User: A phenylalanine in the C-terminal loop of my target, a DUF1508 domain-containing protein from Flavobacterium, lies against a nanobody's framework, CDR2 and CDR3. What suits the site around it?

Target: MGTFVISKRFDDRYKFVFTSRKGKTIFTSPSMELKMECEDSIEAIKANIEKYTYVKSRAANGKYFFKMMLEEIVIATSRKYTTPLLLEKGIDEIIRTAVKSDVLDFTMNEFVFPD

Starting nanobody: EVQLVESGGGVVQPGGSLRLSCAASGFTISDDPMYWYRQAAGIERELIASIIGDGFTLYVKSVKGRFTISRDNSENTMYLQMNSLRAEDTGLYYCAKEKSGNGIINPSDVRAIDYWGQGTLVTVSS

The predicted pose of the binder on its target:
């Protein structure tokens, strides 16, 4: 199972990440003004997992990433992958695991994240 | 039945090191987020470190760079390596986990935690 993690940025905005079973970040949300926006976005992802598309691109450094899209709206951006195969495994893990994944709220304390 | 047993506490001088262990039974430690808390006298338990999967670790600022959370899945055991210990690190140290479930879990709220060990005492004194 993966894990959603909600965090508070130093600029008082919020974001969430989705991690693999091994703890590697798969994607990161945009920053949001309210924690509730993160919570609602996560619930929407879980409720509508089959409706998202994944637009794949190359970064300036030659690595691969995707944007998780609902129609024309960017819901989240993936970490950078060294190969297209690894990127596809990341997408597969979202589809397979996100609906039943735990949601952890780390916004009440000043935590330091590994990125 | 889920059980968590902490060990490795003791008395150490400021600047010293200890490694705490949390032996788990009744579940597979790699399947769940796991946490370390500490409780100083007269203070509520505070979350200090979390591990999600093998490499997603979170620390409060007061211990970052000094403490390292890890786990050994073959021994079903979580660890907290504590270096550069300070007097304010004195307290009871607990490992913990919540039930898997639906909804949003805030580990900083100790009422969100379903399983606790009995604690291991760390005393940092000159």
């Amino acid at each position: 199972m993966g894990t959603f993690v909600i965090s508070k940025r130093f600029d008082d905005r919020y974001k969430f990440v989705f991690t693999s079973r091994k703890g590697k970040t798969i994607f990161t949300s945009p920053s949001m003004e309210l924690k509730m926006e993160c919570e609602d976005s996560i619930e929407a992802i879980k409720a509508n997992i089959e409706k998202y598309t994944y637009v794949k691109s190359r970064a300036a450094n030659g690595k691969y990433f995707f944007k998780m899209m609902l129609e024309e709206i960017v819901i989240a951006t993936s970490r950078k992958y060294t190969t297209p195969l690894l990127l596809e495994k990341g997408i597969d893990e979202i589809i397979r695991t996100a609906v039943k994944s735990d949601v952890l709220d780390f916004t009440m304390n000043e935590f330091v994240f590994p990125d | 039945e889920v059980q968590l047993v902490e060990s490795g506490g003791g008395v150490v001088q400021p600047g010293g090191s200890l490694r705490l262990s949390c032996a788990a039974s009744g579940f597979t430690i790699s399947d769940d987020p796991m946490y370390w808390y500490r409780q100083a006298a007269g203070i509520e338990r505070e979350l200090i470190a979390s591990i999600i999967g093998d490499g997603f670790t979170l620390y409060v600022k007061s211990v970052k760079g000094r403490f390292t959370i890890s786990r050994d899945n073959s021994e079903n055991t979580m660890y907290l390596q504590m270096n550069s210990l300070r007097a304010e690190d004195t307290g009871l140290y607990y490992c913990a986990k919540e039930k898997s479930g639906n909804g949003i879990i805030n580990p900083s709220d100790v009422r969100a935690i379903d399983y606790w060990g009995q604690g291991t005492l760390v005393t940092v004194s000159s």

Model: That is target F106, counting sequentially along each chain rather than by an antibody scheme. Its surroundings include hydrophobic L104, F111 and F113, and the site extends to charged R21 and D102. Every structure and binding outcome here is predicted, and none is measured.

User: How does a trial of the binder mutations D54L and S100R fare?

Model: It comes out ahead in the prediction and becomes the baseline. In CDR2, L54 packs against target R21 and K22, and its backbone hydrogen bond shifts from K22 to R21. In CDR3, R100 forms a salt bridge with target D102, which serine only grazes. Binder D31 also gains a salt bridge to R21. Either mutation could account for the gain.

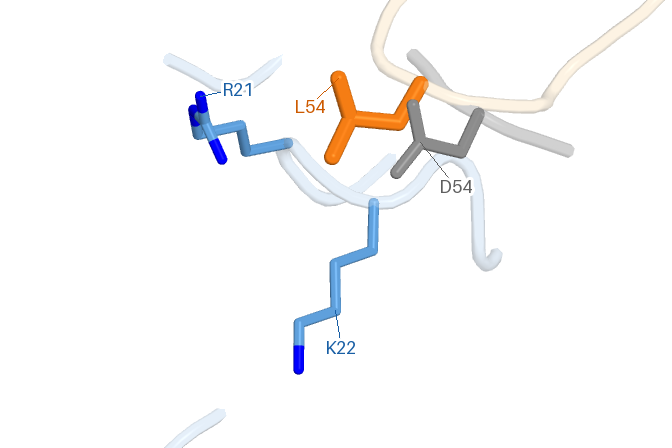
D54L is shown with target R21 and K22, the old side chain in gray, the new in orange and the target in blue. Throughout, dashed lines are the polar contacts of just the one model drawn; a bond that most other predictions lack is treated as absent in the text.

User: What about F56T in CDR2?

Model: The calculation strongly disfavors it. F56 lies against target V17, T19, G23, F113 and P114, whereas the threonine variant cannot be placed reliably. A small polar side chain probably cannot span this largely nonpolar patch.

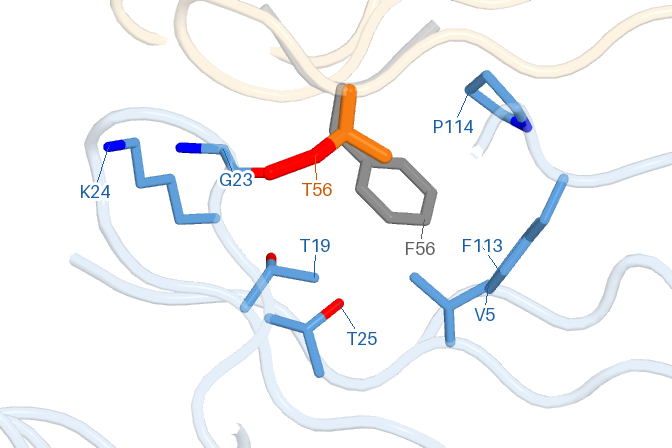
F56T is shown with target V5, T19, G23, F113 and P114.

User: And I52Q, in the same loop?

Model: It comes out far behind in the prediction. I52 contacts target T3, L104 and F106, and with glutamine no dependable binding arrangement emerges. Burying an amide there is likely costly.

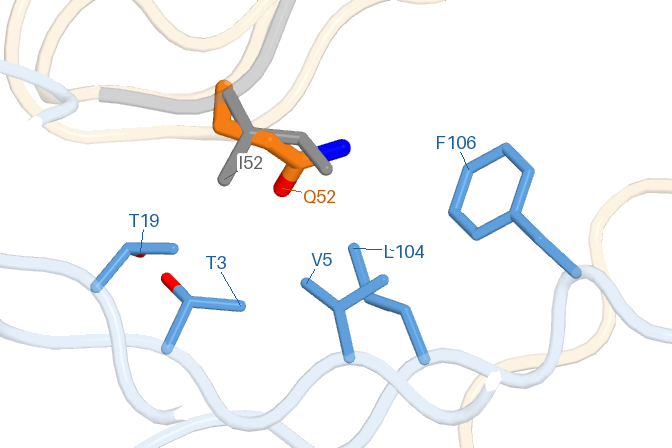
I52Q, overlaid on the earlier design's pose, is shown with target T3, V5, T19, L104 and F106.

User: What does S50L do in CDR2?

Model: It is predicted to destabilize the complex greatly. Both serine and leucine touch target F106, but binder I52 now loses its packing against target L104 and F106. The added bulk may crowd out a useful neighbor.

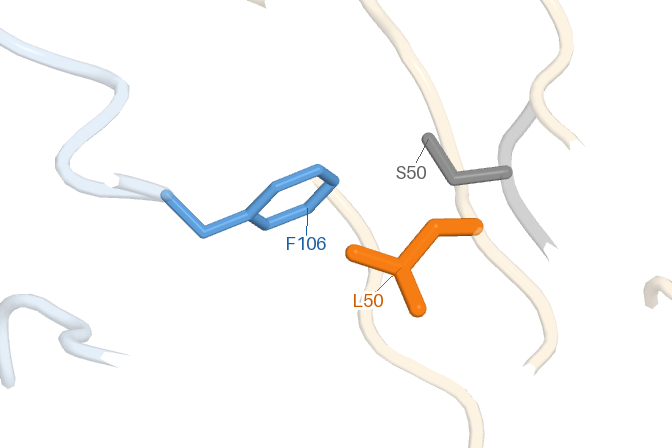
S50L is shown beside target F106.

User: How about N102R in CDR3?

Model: This mutation is favored by the calculation and joins the baseline. Neither residue touches the target consistently, so the contacts do not explain the gain.

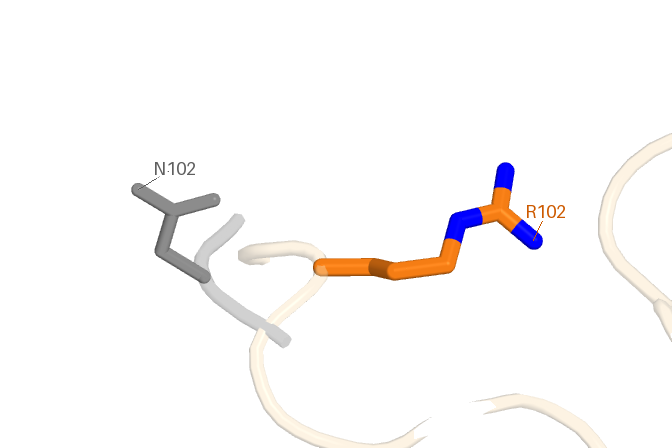
N102R is shown with the old binder overlaid on the new pose and no target residue near enough to draw.

User: Suppose P33A in CDR1 is paired with R100G?

Model: The pair falls far behind in the prediction. Alanine keeps little of proline's packing against target L104, and glycine gives up the salt bridge to target D102. Binder D31 also loses target M1 and R21. A new hydrogen bond from binder G101's backbone to D102 apparently cannot compensate, though the trial does not separate the mutations.

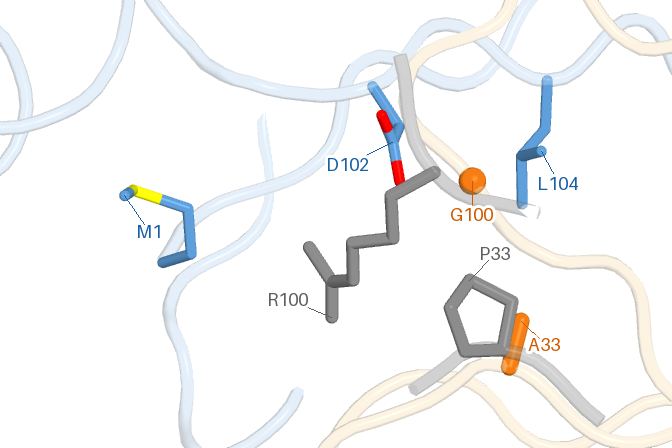
P33A and R100G are shown with target M1, D102 and L104.

User: And R100N by itself?

Model: It is strongly disfavored by the calculation. Asparagine hardly reaches target D102, and the salt bridge disappears, along with binder I52's contact with target F106 and binder L54's backbone bond to target R21. Arginine's length and charge probably both matter, which also fits the glycine trial.

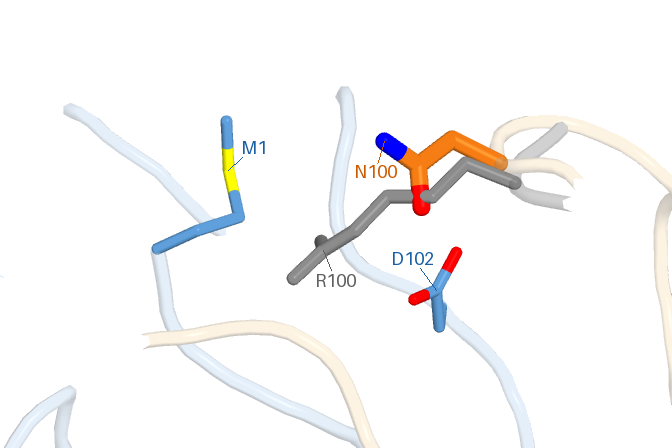
R100N is shown with target M1 and D102.

User: What happens with L58I in CDR2 and P107V in CDR3?

Model: Together they are predicted to stabilize the complex, and both enter the baseline. I58 keeps leucine's contacts with target F106, F111 and F113. V107 still rests on F106 and adds a backbone hydrogen bond with target D105, while binder G101 bonds to target D102. Valine has the backbone NH that proline lacks, a plausible advantage, although neither mutation is tried alone.

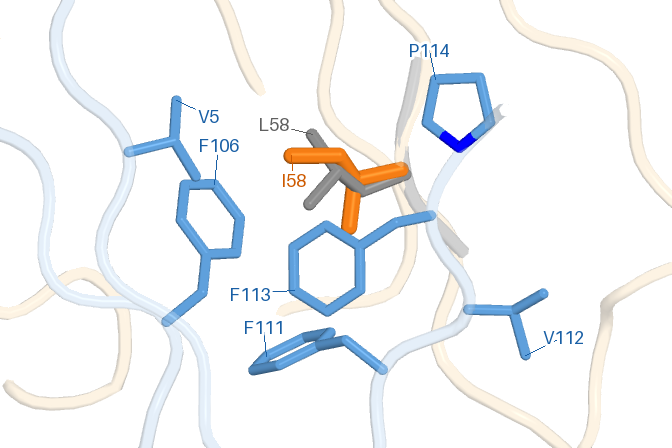
L58I is shown among target V5, F106, F111, V112, F113 and P114.

User: Does E98K in CDR3 change anything?

Model: The prediction comes out about level, so the baseline keeps E98. Glutamate sits near the like charge of target D102, and lysine finds no lasting partner. That repulsion seems to cost little.

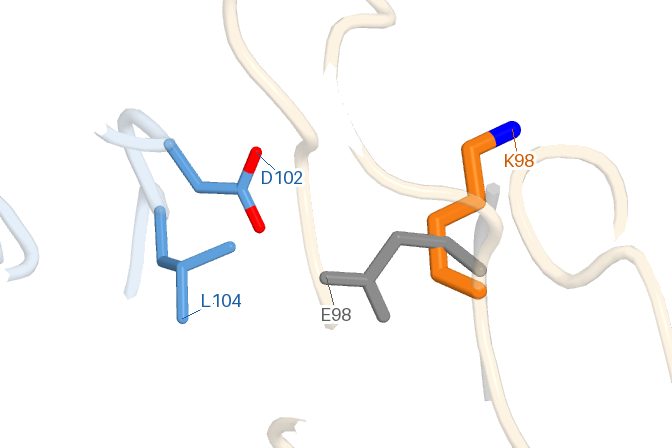
E98K is shown with target D102 and L104.

User: What of S30R in CDR1 with V110P in CDR3?

Model: The calculation has no real preference, and neither is kept. S30 only brushes target R21, while arginine brings a like charge close to it. Binder position 110 makes no persistent contact either way.

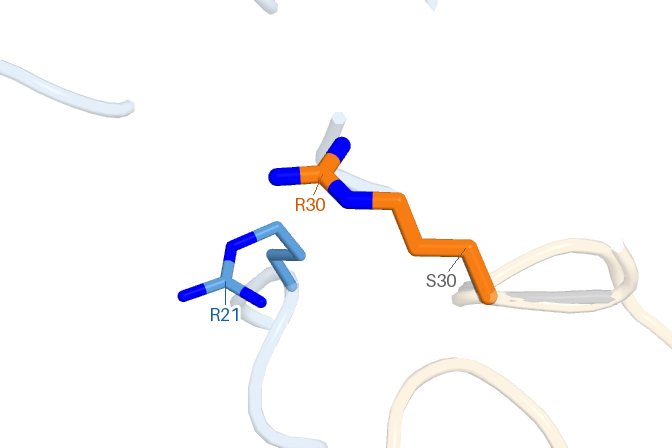
S30R is shown beside target R21.

User: And S30R alone?

Model: Predicted stability is again essentially unchanged, and the baseline stands. R30 still approaches target R21, which suggests the paired trial hides no large opposing effects.

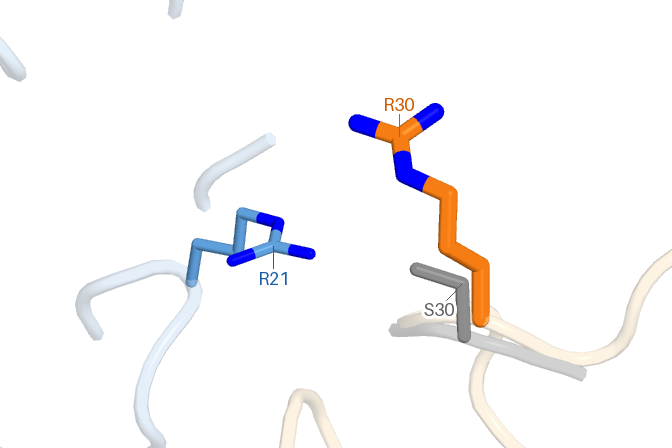
S30R as a single mutation is shown with target R21.

User: How do S30G and Y35P fare in CDR1?

Model: They are predicted to destabilize the complex severely. G30 loses serine's faint contact with target R21, and P35 loses tyrosine's light touch on target L104 and F106. Binder G101's bond to target D102 also goes. Proline may distort the nanobody's own strand, but glycine could share the blame.

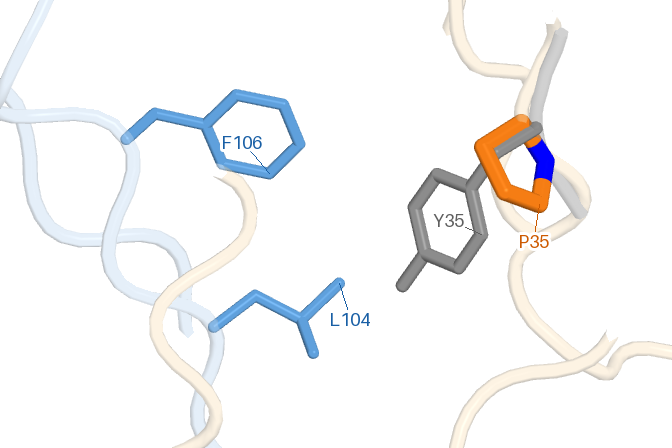
Y35P is shown with target L104 and F106.

User: What about G53Q with T57Y in CDR2?

Model: The prediction puts them far behind. Where glycine just skims target R21, glutamine packs against R21 and G23 and hydrogen-bonds to target T3. Binder position 57 stays marginal. However, binder L54 loses its packing on target K22, and its backbone bond moves from R21 to G23, suggesting a displaced loop.

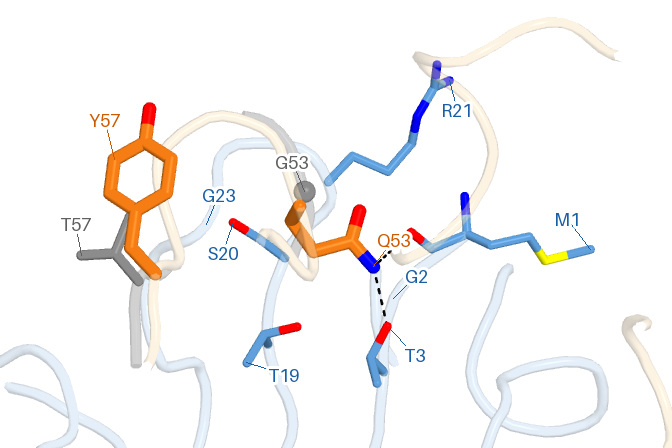
G53Q and T57Y are shown with target M1, T3, T19, R21 and G23.

User: And Y35M with G53W?

Model: The calculation disfavors this pair heavily. M35 loses tyrosine's slight contacts. W53 spreads over target M1, G2, S20, R21 and G23 and hydrogen-bonds to T3, T19 and S20, yet binder L54 again loses its R21 bond and K22 packing. Both trials hint that bulk at 53 disturbs its neighbor despite the added contacts, though neither isolates it.

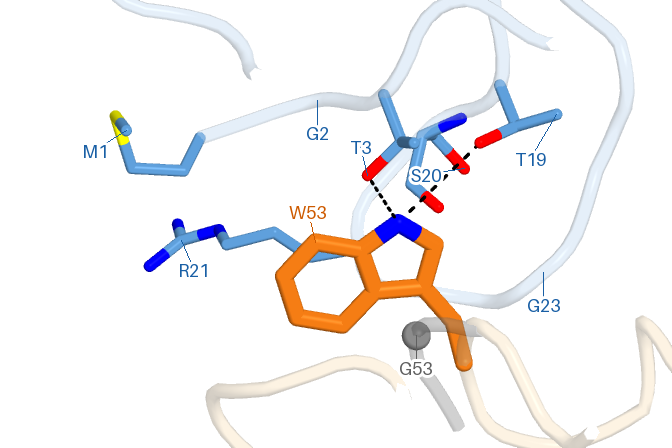
G53W is shown with target M1, G2, T3, T19, S20, R21 and G23.

User: How does Y59H in CDR2 do with I104L in CDR3?

Model: It comes out behind in the prediction. H59 preserves the backbone bond to target V112. The binder's new L104 keeps target V103 but loses target E39, so isoleucine's shape may fit better, although losing tyrosine could also matter.

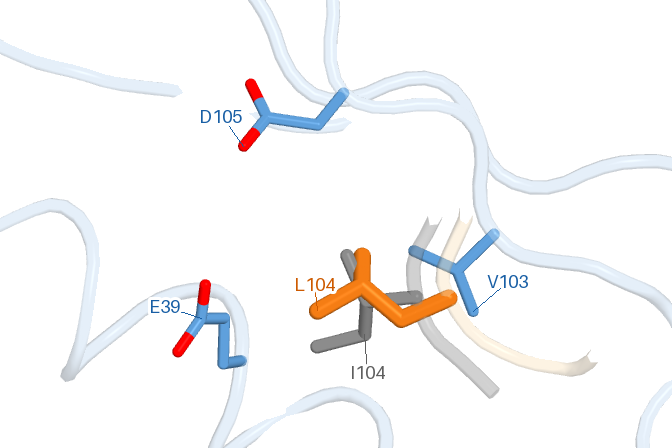
Binder I104L is shown with target E39, V103 and D105.

User: Which design is best overall?

Model: The baseline carrying D54L, L58I, S100R, N102R and P107V. It comes out far ahead of the start in the prediction, with a confidently modelled interface.

Final nanobody: EVQLVESGGGVVQPGGSLRLSCAASGFTISDDPMYWYRQAAGIERELIASIIGLGFTIYVKSVKGRFTISRDNSENTMYLQMNSLRAEDTGLYYCAKEKRGRGIINVSDVRAIDYWGQGTLVTVSS

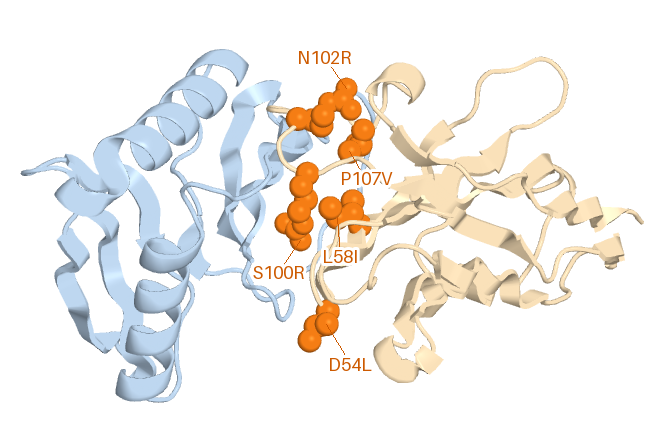
The final complex is shown with the target pale blue, the binder pale orange and the mutated side chains as orange spheres.

User: So what does this target want from a binder?

Model: The predictions favor closely fitted hydrophobic side chains: binder I52 against target L104 and F106, F56 across target T19, G23 and P114, and I58 among the target's phenylalanines. Backbone hydrogen bonds from binder L54, Y59, I105 and V107 accompany that packing. They also favor arginine at binder 100, which pairs with target D102 in earlier baselines but rests against target M1 in the final model, and at binder 102, for unclear reasons.

They disfavor polar replacements at binder 52 and 56 and added bulk at 50. Less certainly, since the evidence comes from paired mutations, they favor leaving binder P33, Y35, G53 and I104 alone and avoiding new contacts that displace existing ones.